# Editing a minibinder against a YbgC/FadM thioesterase

The target, a YbgC/FadM family acyl-CoA thioesterase from Rhodospirillaceae: MYHSNYLNFAERARTEMVRTLGIRQSDLAAGGKGHAFAVRHMGVDFLKPARLDDLLEVETAVVEVGGASMELAQIISRLDDGAVLVRLQVRLAYISLADGKPARIPPGLKAPMQAPMQAKVNETNERL

The starting binder, 64 residues long: MVLRKLLVRVRVKSISFEEDEDGNERYLIFRGEDEDGNEYLIVASARKEEGKWLAIISVERLDV

In silico complex, binder last:
Amino acid sequence: MYHSNYLNFAERARTEMVRTLGIRQSDLAAGGKGHAFAVRHMGVDFLKPARLDDLLEVETAVVEVGGASMELAQIISRLDDGAVLVRLQVRLAYISLADGKPARIPPGLKAPMQAPMQAKVNETNERL
Amino acid sequence: MVLRKLLVRVRVKSISFEEDEDGNERYLIFRGEDEDGNEYLIVASARKEEGKWLAIISVERLDV
């Protein structure tokens, strides 16, 4: 798998990450060409490799939502032994696709990310 | 400090690694299933810019 697959994974990763936070494509399609979240800054720790049959927990936590950006903490851990495999801190900027410049995150997009309750991709988050 | 938190638990069925020609974009890709049998694609993507790695993790449920 080469060039086109890498572009697809990168776009897919950004799209699906914002979707799992409760952001739909319709929410991003405001005024003209729409908007996107772009990675602007991060810290990365790749600590241990995963293996087949590991039970992994993937956590994405919204740490801060600003006017034109937000910060996430993401962790992949192995539940079998409690090991942390990957830890990220990510800052995303909200970008207008018409001019590529930062834009203000609409209140409707901010409200779901600011709720204190946890949510899972498949809505079974309360098992924690 | 934590506003919203999302958790997904998956048992890993496959692991693959992808890299562009120059090694400036890398992808660690997991496929797995949760306890209900729903399939997920988890992608840890990383891009090197100006000597630093920019990375993000995505989780996608494949049958929703």

In the starting model, the binder's first strand paired with the target strand running from Leu56 to Val62, passing the target's acidic Asp53, Glu57 and Glu59. Its later strands lay against the target helix carrying Phe9 and Met17 and a neighboring sheet.

Every structure and binding outcome here was computed, not measured. Edited positions always belong to the binder.

## Variant 1

Changing asparagine 38 to leucine yielded a binder predicted to be equivalent to the starting design. Asn38, in the third strand, only grazed the target's Asn122, and leucine found no lasting partner, suggesting a position peripheral to the interface.

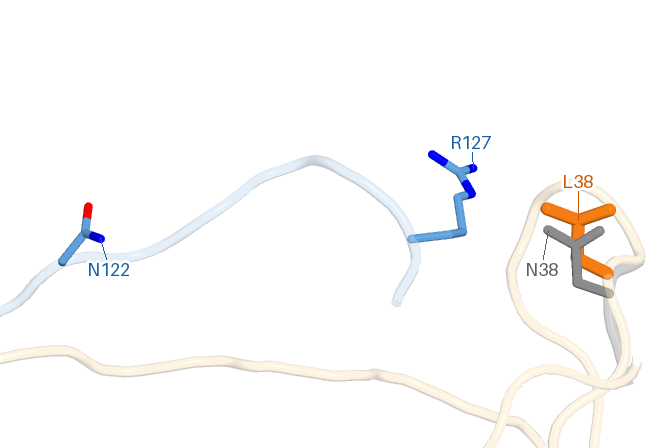
Asparagine 38 to leucine near target Asn122 and Arg127, with the old side chain gray, the new one orange and target residues blue. Here and below, any dashes link polar atoms that lie close in one sampled model; some don't hold up in repeat predictions, and the text doesn't count them.

## Variant 2

This variant combined aspartate 20 to valine with valine 59 to asparagine. Of it and the starting design, the better predicted binder was the starting design, by far. Asp20, in a loop, had touched the target's Tyr6, and Val59, in the fourth strand, had rested against target Val58. No reliable pose emerged. Placing polar asparagine against a hydrophobic partner may have been costly, but the edits were not separated.

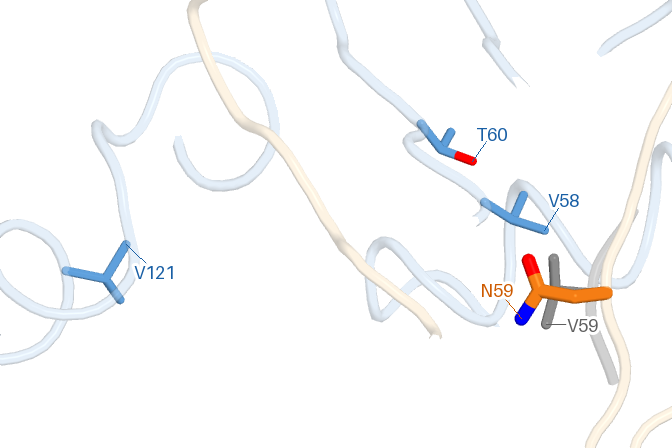
Valine 59 to asparagine, with target Val58, Thr60 and Val121.

## Variant 3

If tested, arginine 11 to asparagine with aspartate 20 to tyrosine would be expected to come out level with the starting design. Asn11 kept arginine's hydrogen bond to the backbone of target Asp53 but no longer reached target Leu55. Tyr20 let go of target Tyr6, while binder Lys13 gained a salt bridge to Asp53. The lost contacts seemed dispensable, or were compensated.

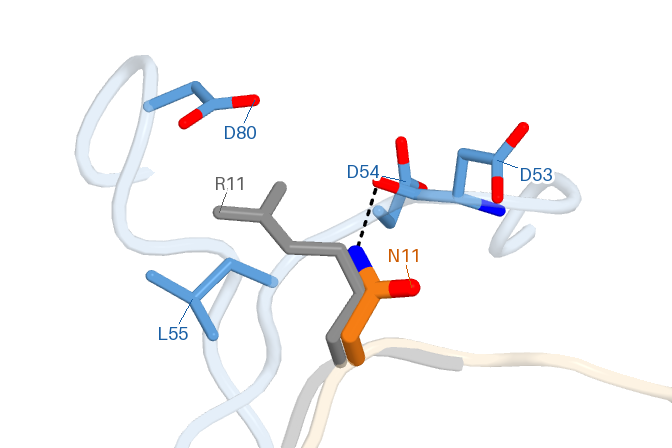
Arginine 11 to asparagine, with target Asp53, Asp54, Leu55 and Asp80.

## Variant 4

According to the model, aspartate 20 to asparagine with leucine 54 to isoleucine likely had little effect on binding. Asn20 still touched target Tyr6, without the backbone hydrogen bond. In the fourth strand, Ile54 kept target Val39 but lost Met42. Both conservative swaps appeared tolerated, and the starting design stayed.

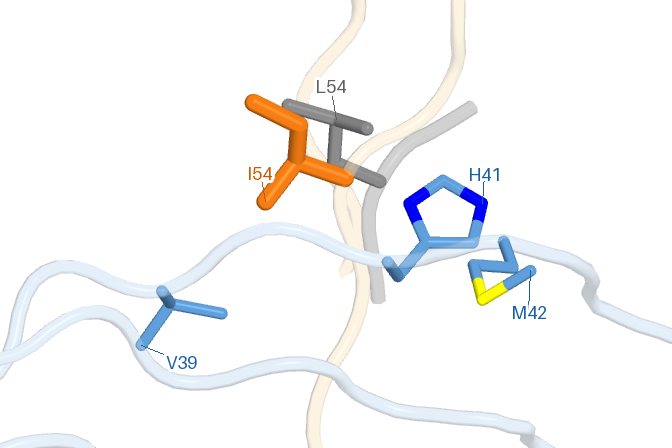
Leucine 54 to isoleucine, with target Val39, His41 and Met42.

## Variant 5

For leucine 7 to lysine with valine 43 to proline, the predicted result was a large loss relative to the starting design. Leu7 had lain against target Glu57 and Glu59, while Val43 had no steady partner. The variant could not be placed with confidence. Lysine should suit acidic neighbors, so suspicion fell on proline, which lacks the backbone NH for strand pairing and may have disrupted the binder's third strand.

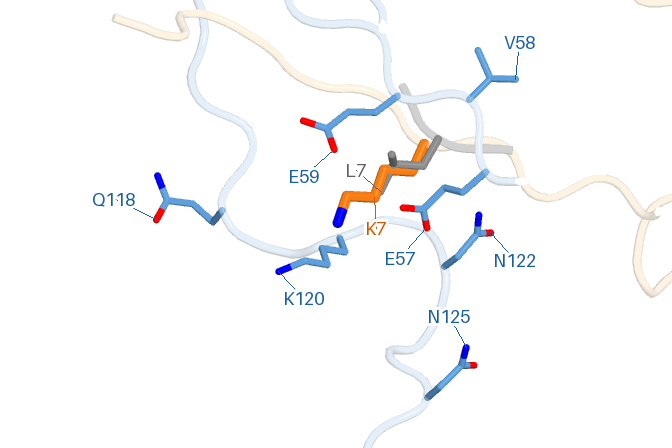
Leucine 7 to lysine, with target residues including Glu57, Val58 and Glu59.

## Variant 6

Applying lysine 5 to arginine and leucine 6 to arginine yielded a tighter predicted binder than the starting design. Arg5 kept lysine's contacts with target Glu59 and Ala61 and added a salt bridge to Glu59. Arg6 gave up leucine's packing against target Leu21 and Ala119 but hydrogen-bonded to Thr20, preserving the backbone pairing with Thr60. Arginine's long reach and polar tip plausibly suited both spots. The pair was carried forward as the best design so far.

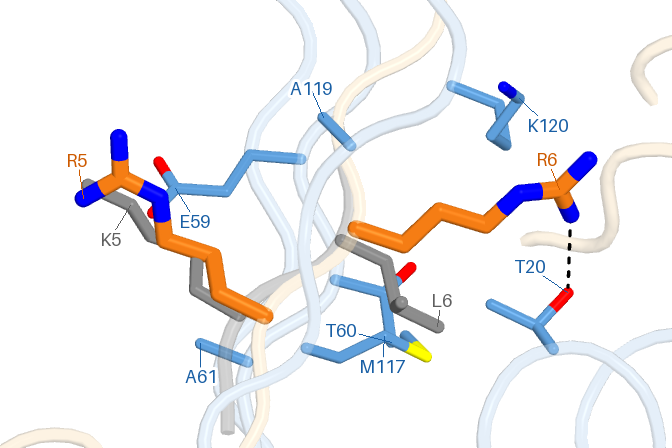
Lysine 5 to arginine and leucine 6 to arginine, with target residues including Thr20, Glu59, Thr60 and Ala61.

## Variant 7

Arginine 4 to alanine came with arginine 5 to lysine. Between this variant and the best design so far, the prediction favored the latter. Ala4, in the loop before the first strand, kept its backbone bond to target Val62 but lost Leu21 and the hydrogen bond to Pro112's backbone. Lys5 lacked the salt bridge to target Glu59. Either loss could have mattered.

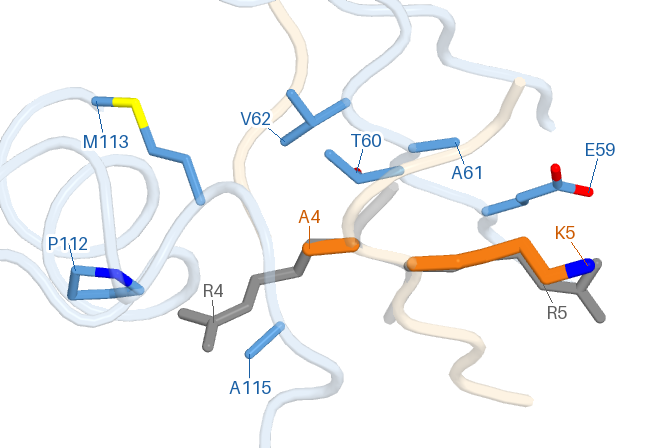
Arginine 4 to alanine and arginine 5 to lysine, with target residues including Glu59, Val62, Pro112 and Met113.

## Variant 8

In a test, arginine 6 to leucine with isoleucine 56 to valine would be expected to fall behind the best design so far. Leu6 regained target Leu21 but could not hydrogen-bond to Thr20. The smaller Val56 still touched target Met17 and Val39, although nearby binder Leu54 lost Val39. Both the missing polar contact and thinner packing were plausible causes.

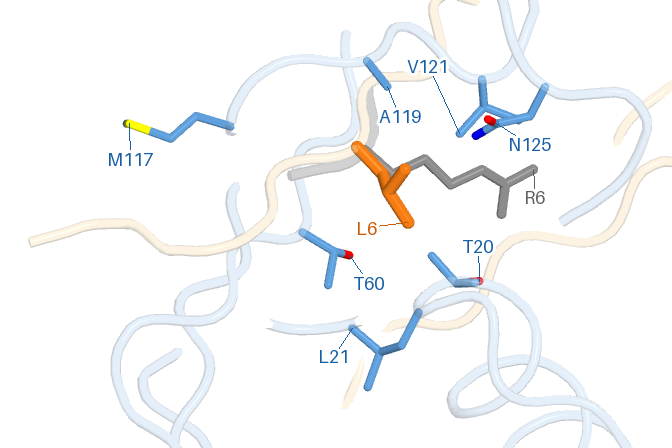
Arginine 6 to leucine, with target residues including Thr20, Leu21 and Thr60.

## Variant 9

The model suggested that arginine 6 to proline with isoleucine 56 to methionine likely diminished binding relative to the best design so far. Proline lost target Thr20 and the backbone pairing with Thr60, touching Glu57 instead. The pose shifted, and Met56 moved from target Met17 and Val39 to Phe9, Arg12 and Ala13. Binder Arg5 now paired with Thr60, suggesting that the strand had slipped out of register to accommodate proline.

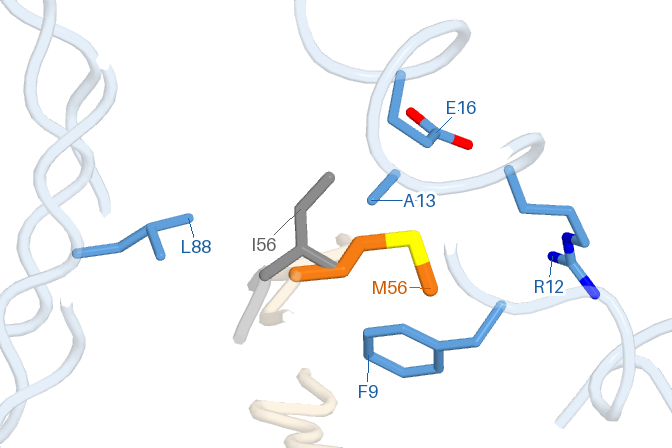
Isoleucine 56 to methionine, with the old binder laid onto the new pose near target Phe9, Arg12, Ala13, Glu16 and Leu88.

## Variant 10

With leucine 7 to phenylalanine and arginine 11 to tyrosine, predicted binding showed a large loss against the best design so far. Phe7 lay on target Glu57 and Glu59 with no charge to offer them. Tyr11 kept target Leu55 but lost the hydrogen bond to Asp53's backbone, which asparagine had preserved in variant 3. Aromatic rings seemed a poor match for this acidic stretch, though neither was tried alone.

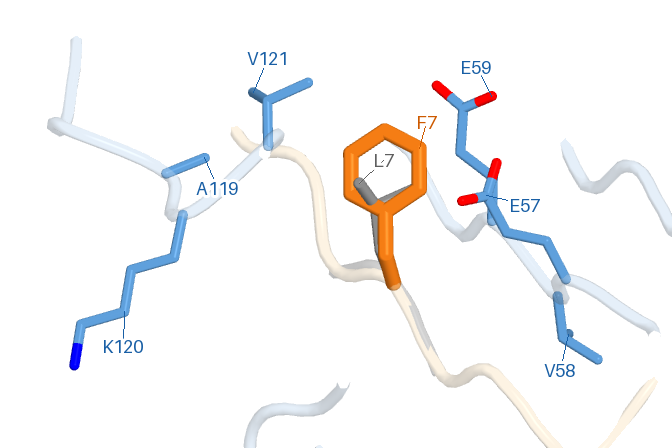
Leucine 7 to phenylalanine, with target residues including Glu57, Val58 and Glu59.

## Variant 11

Changing leucine 54 to glutamine yielded a binder predicted to be tighter than the best design so far. Leucine had rested on target Val39, whereas glutamine lay against Phe9. Isoleucine had stayed with Val39 in variant 4, so the advantage may have come from a longer, polar side chain settling beside the helix, though the contacts gave no fuller explanation. Gln54 was carried forward.

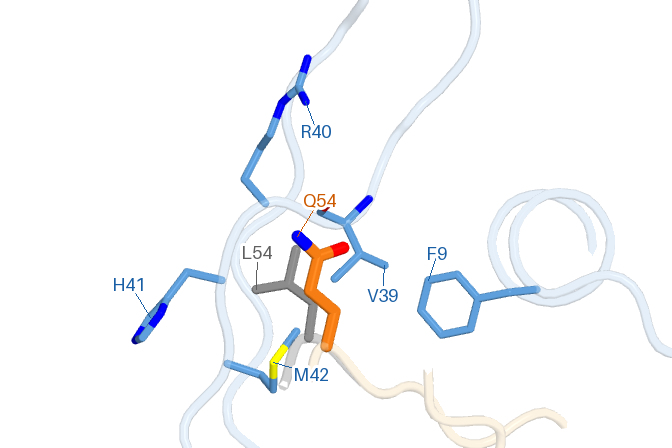
Leucine 54 to glutamine, with target Phe9, Val39, Arg40, His41 and Met42.

## Variant 12

Leucine 3 to glutamate was paired with glutamate 60 to arginine. The better predicted binder, by a wide margin, was the best design so far. The pose shifted, and Glu3 traded leucine's contacts with target Val62 and Met117 for a backbone bond to Leu21. Arg60 swapped a salt bridge with target Arg12 for one with Glu16, but sat close to the like-charged Arg19. Lost hydrophobic packing and repulsion may both have contributed.

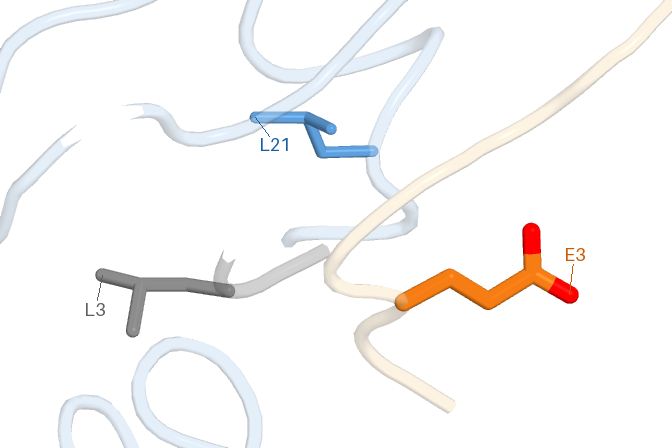
Leucine 3 to glutamate near target Leu21, with the old binder laid onto the new pose.

## Variant 13

If tested, leucine 7 to arginine with arginine 47 to valine should, by prediction, come out ahead of the best design so far. Arg7 added salt bridges to target Glu57 and Glu59, which leucine had merely touched. Val47, in the third strand, packed against target Phe9 as arginine had. The pose shifted, and binder Val2 gained a backbone bond to target Ala115. Charge matching was an appealing explanation, but valine may have helped too. Both edits were carried forward.

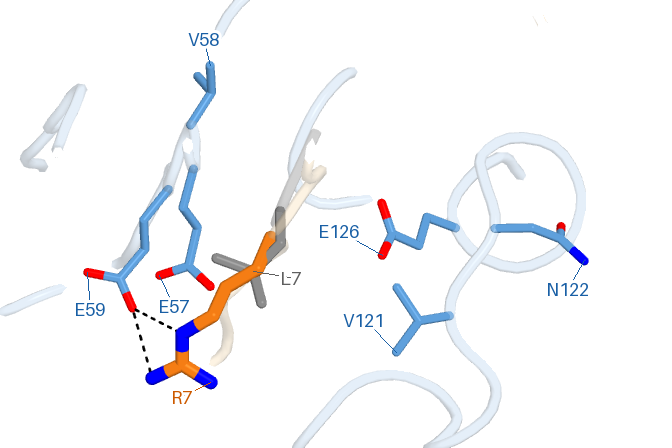
Leucine 7 to arginine, with target residues including Glu57, Val58 and Glu59.

## Variant 14

According to the model, arginine 4 to leucine likely weakened binding sharply relative to the best design so far. Arg4 had hydrogen-bonded to the backbones of target Leu21, Gly22 and Pro112. Leucine kept the main-chain pairing with target Val62 and Met113 but could not replace those side-chain bonds. As a lone edit, it pointed to arginine's polar tip as an anchor.

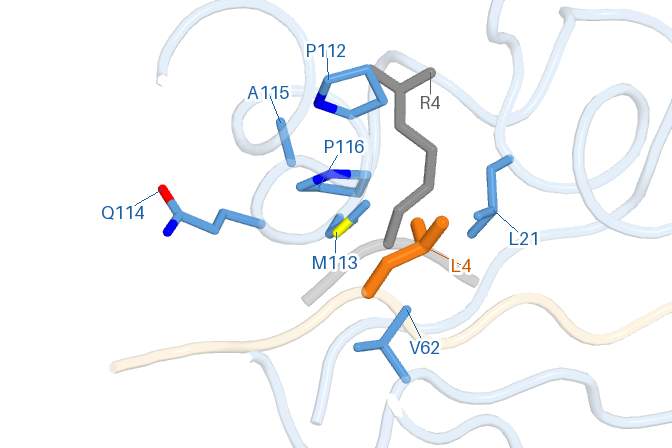
Arginine 4 to leucine, with target residues including Leu21, Val62, Pro112 and Met113.

## Variant 15

For arginine 4 to tyrosine with valine 47 to alanine, the computed result was a large loss relative to the best design so far. Tyr4 packed against target Val62 and Met113 without arginine's bonds to Leu21, Gly22 and Pro112. Ala47 still touched target Phe9, but binder Glu49 no longer packed there. Bulk apparently could not substitute for hydrogen bonding at position 4, although alanine may have shared the blame.

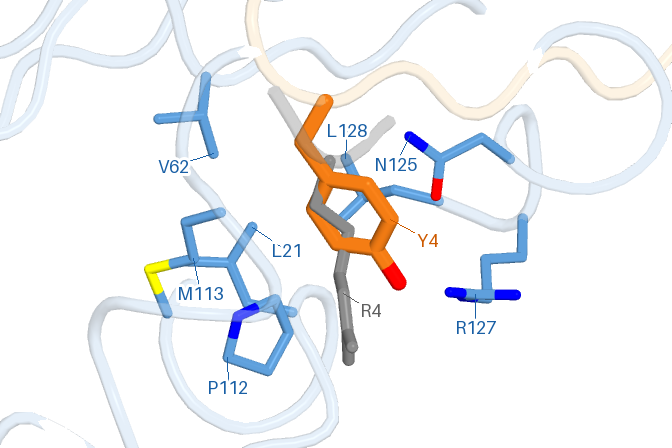
Arginine 4 to tyrosine, with target residues including Leu21, Val62, Pro112 and Met113.

## Variant 16

Changing glutamate 25 to aspartate yielded a far looser predicted binder than the best design so far. Neither residue, in the second strand, held a steady target contact. Elsewhere, binder Glu49 lost target Phe9, and binder Arg4 stopped packing on target Leu21. The contacts did not explain how so small an edit caused this.

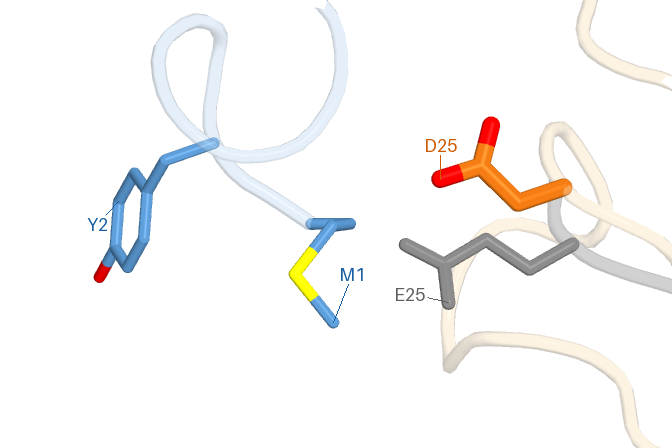
Glutamate 25 to aspartate, with target Met1 and Tyr2.

## Variant 17

Arginine 5 to lysine and arginine 6 to leucine restored both starting residues. Of this variant and the best design so far, the latter was by far the better predicted binder. Lys5 lost the salt bridge to target Glu59. Leu6 kept target Thr20 and Thr60, but neighboring binder Arg4 lost its bond to target Pro112. This supported the arginine pair again without separating their contributions.

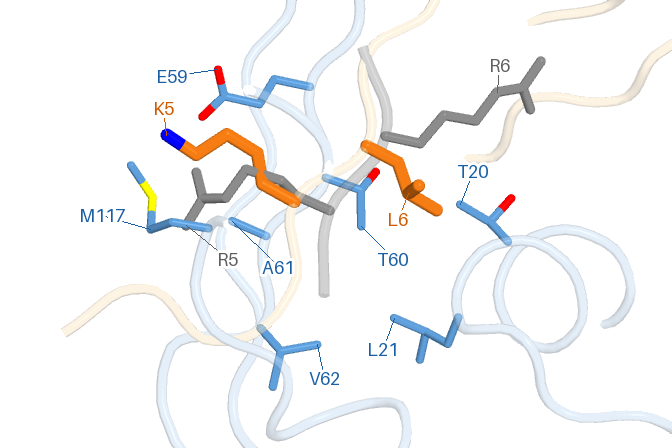
Arginine 5 to lysine and arginine 6 to leucine, with target residues including Thr20, Leu21, Glu59 and Thr60.

## Variant 18

In a test, arginine 9 to glutamine with serine 45 to aspartate would be expected to land far behind the best design so far. Gln9 still touched target Glu57 and Leu79, but a neutral hydrogen bond replaced the salt bridge to Glu57. Asp45, in the third strand, lost serine's contact with target Phe9. Removing charge beside a glutamate and adding it beside an aromatic ring could each have hurt.

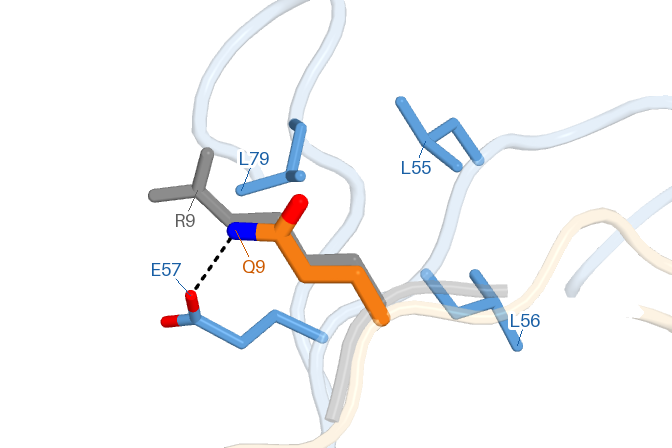
Arginine 9 to glutamine, with target Leu55, Leu56, Glu57 and Leu79.

## What this target wants

The best design overall was variant 13, carrying Arg5, Arg6, Arg7, Val47 and Gln54. Its modelled interface was confident, and it was predicted to bind far better than the start.

Its sequence: MVLRRRRVRVRVKSISFEEDEDGNERYLIFRGEDEDGNEYLIVASAVKEEGKWQAIISVERLDV

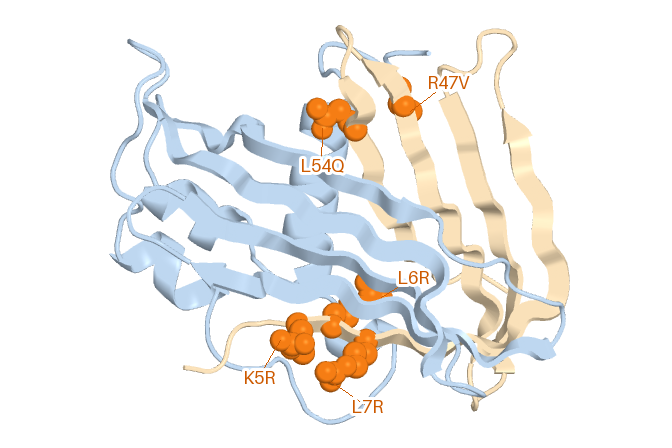
The final complex, with the target pale blue, the binder pale orange and side chains that differ from the start as orange spheres.

The predictions favored a first strand paired with the target's Leu56 to Thr60 and rich in arginine. Binder positions 5, 7 and 9 supplied positive charge to target Glu57 and Glu59, position 6 lay against Thr20, and position 11 donated a hydrogen bond to Asp53's backbone. Lone edits gave the clearest evidence for Arg4, which reached the backbones of target Leu21, Gly22 and Pro112, and for Gln54 beside target Phe9.

The favored design also kept uncharged Ser45 and Val47 against target Phe9, and hydrophobic Leu3, Ile56 and Val59 against target Val62, Met17 and Val58, respectively.

The predictions argued against replacing Arg4 or shortening Glu25. Less certainly, since these edits came in pairs, they disfavored proline within strands, aromatics at positions 7 and 11, acidic residues at 3 and 45, asparagine at 59 and arginine at 60.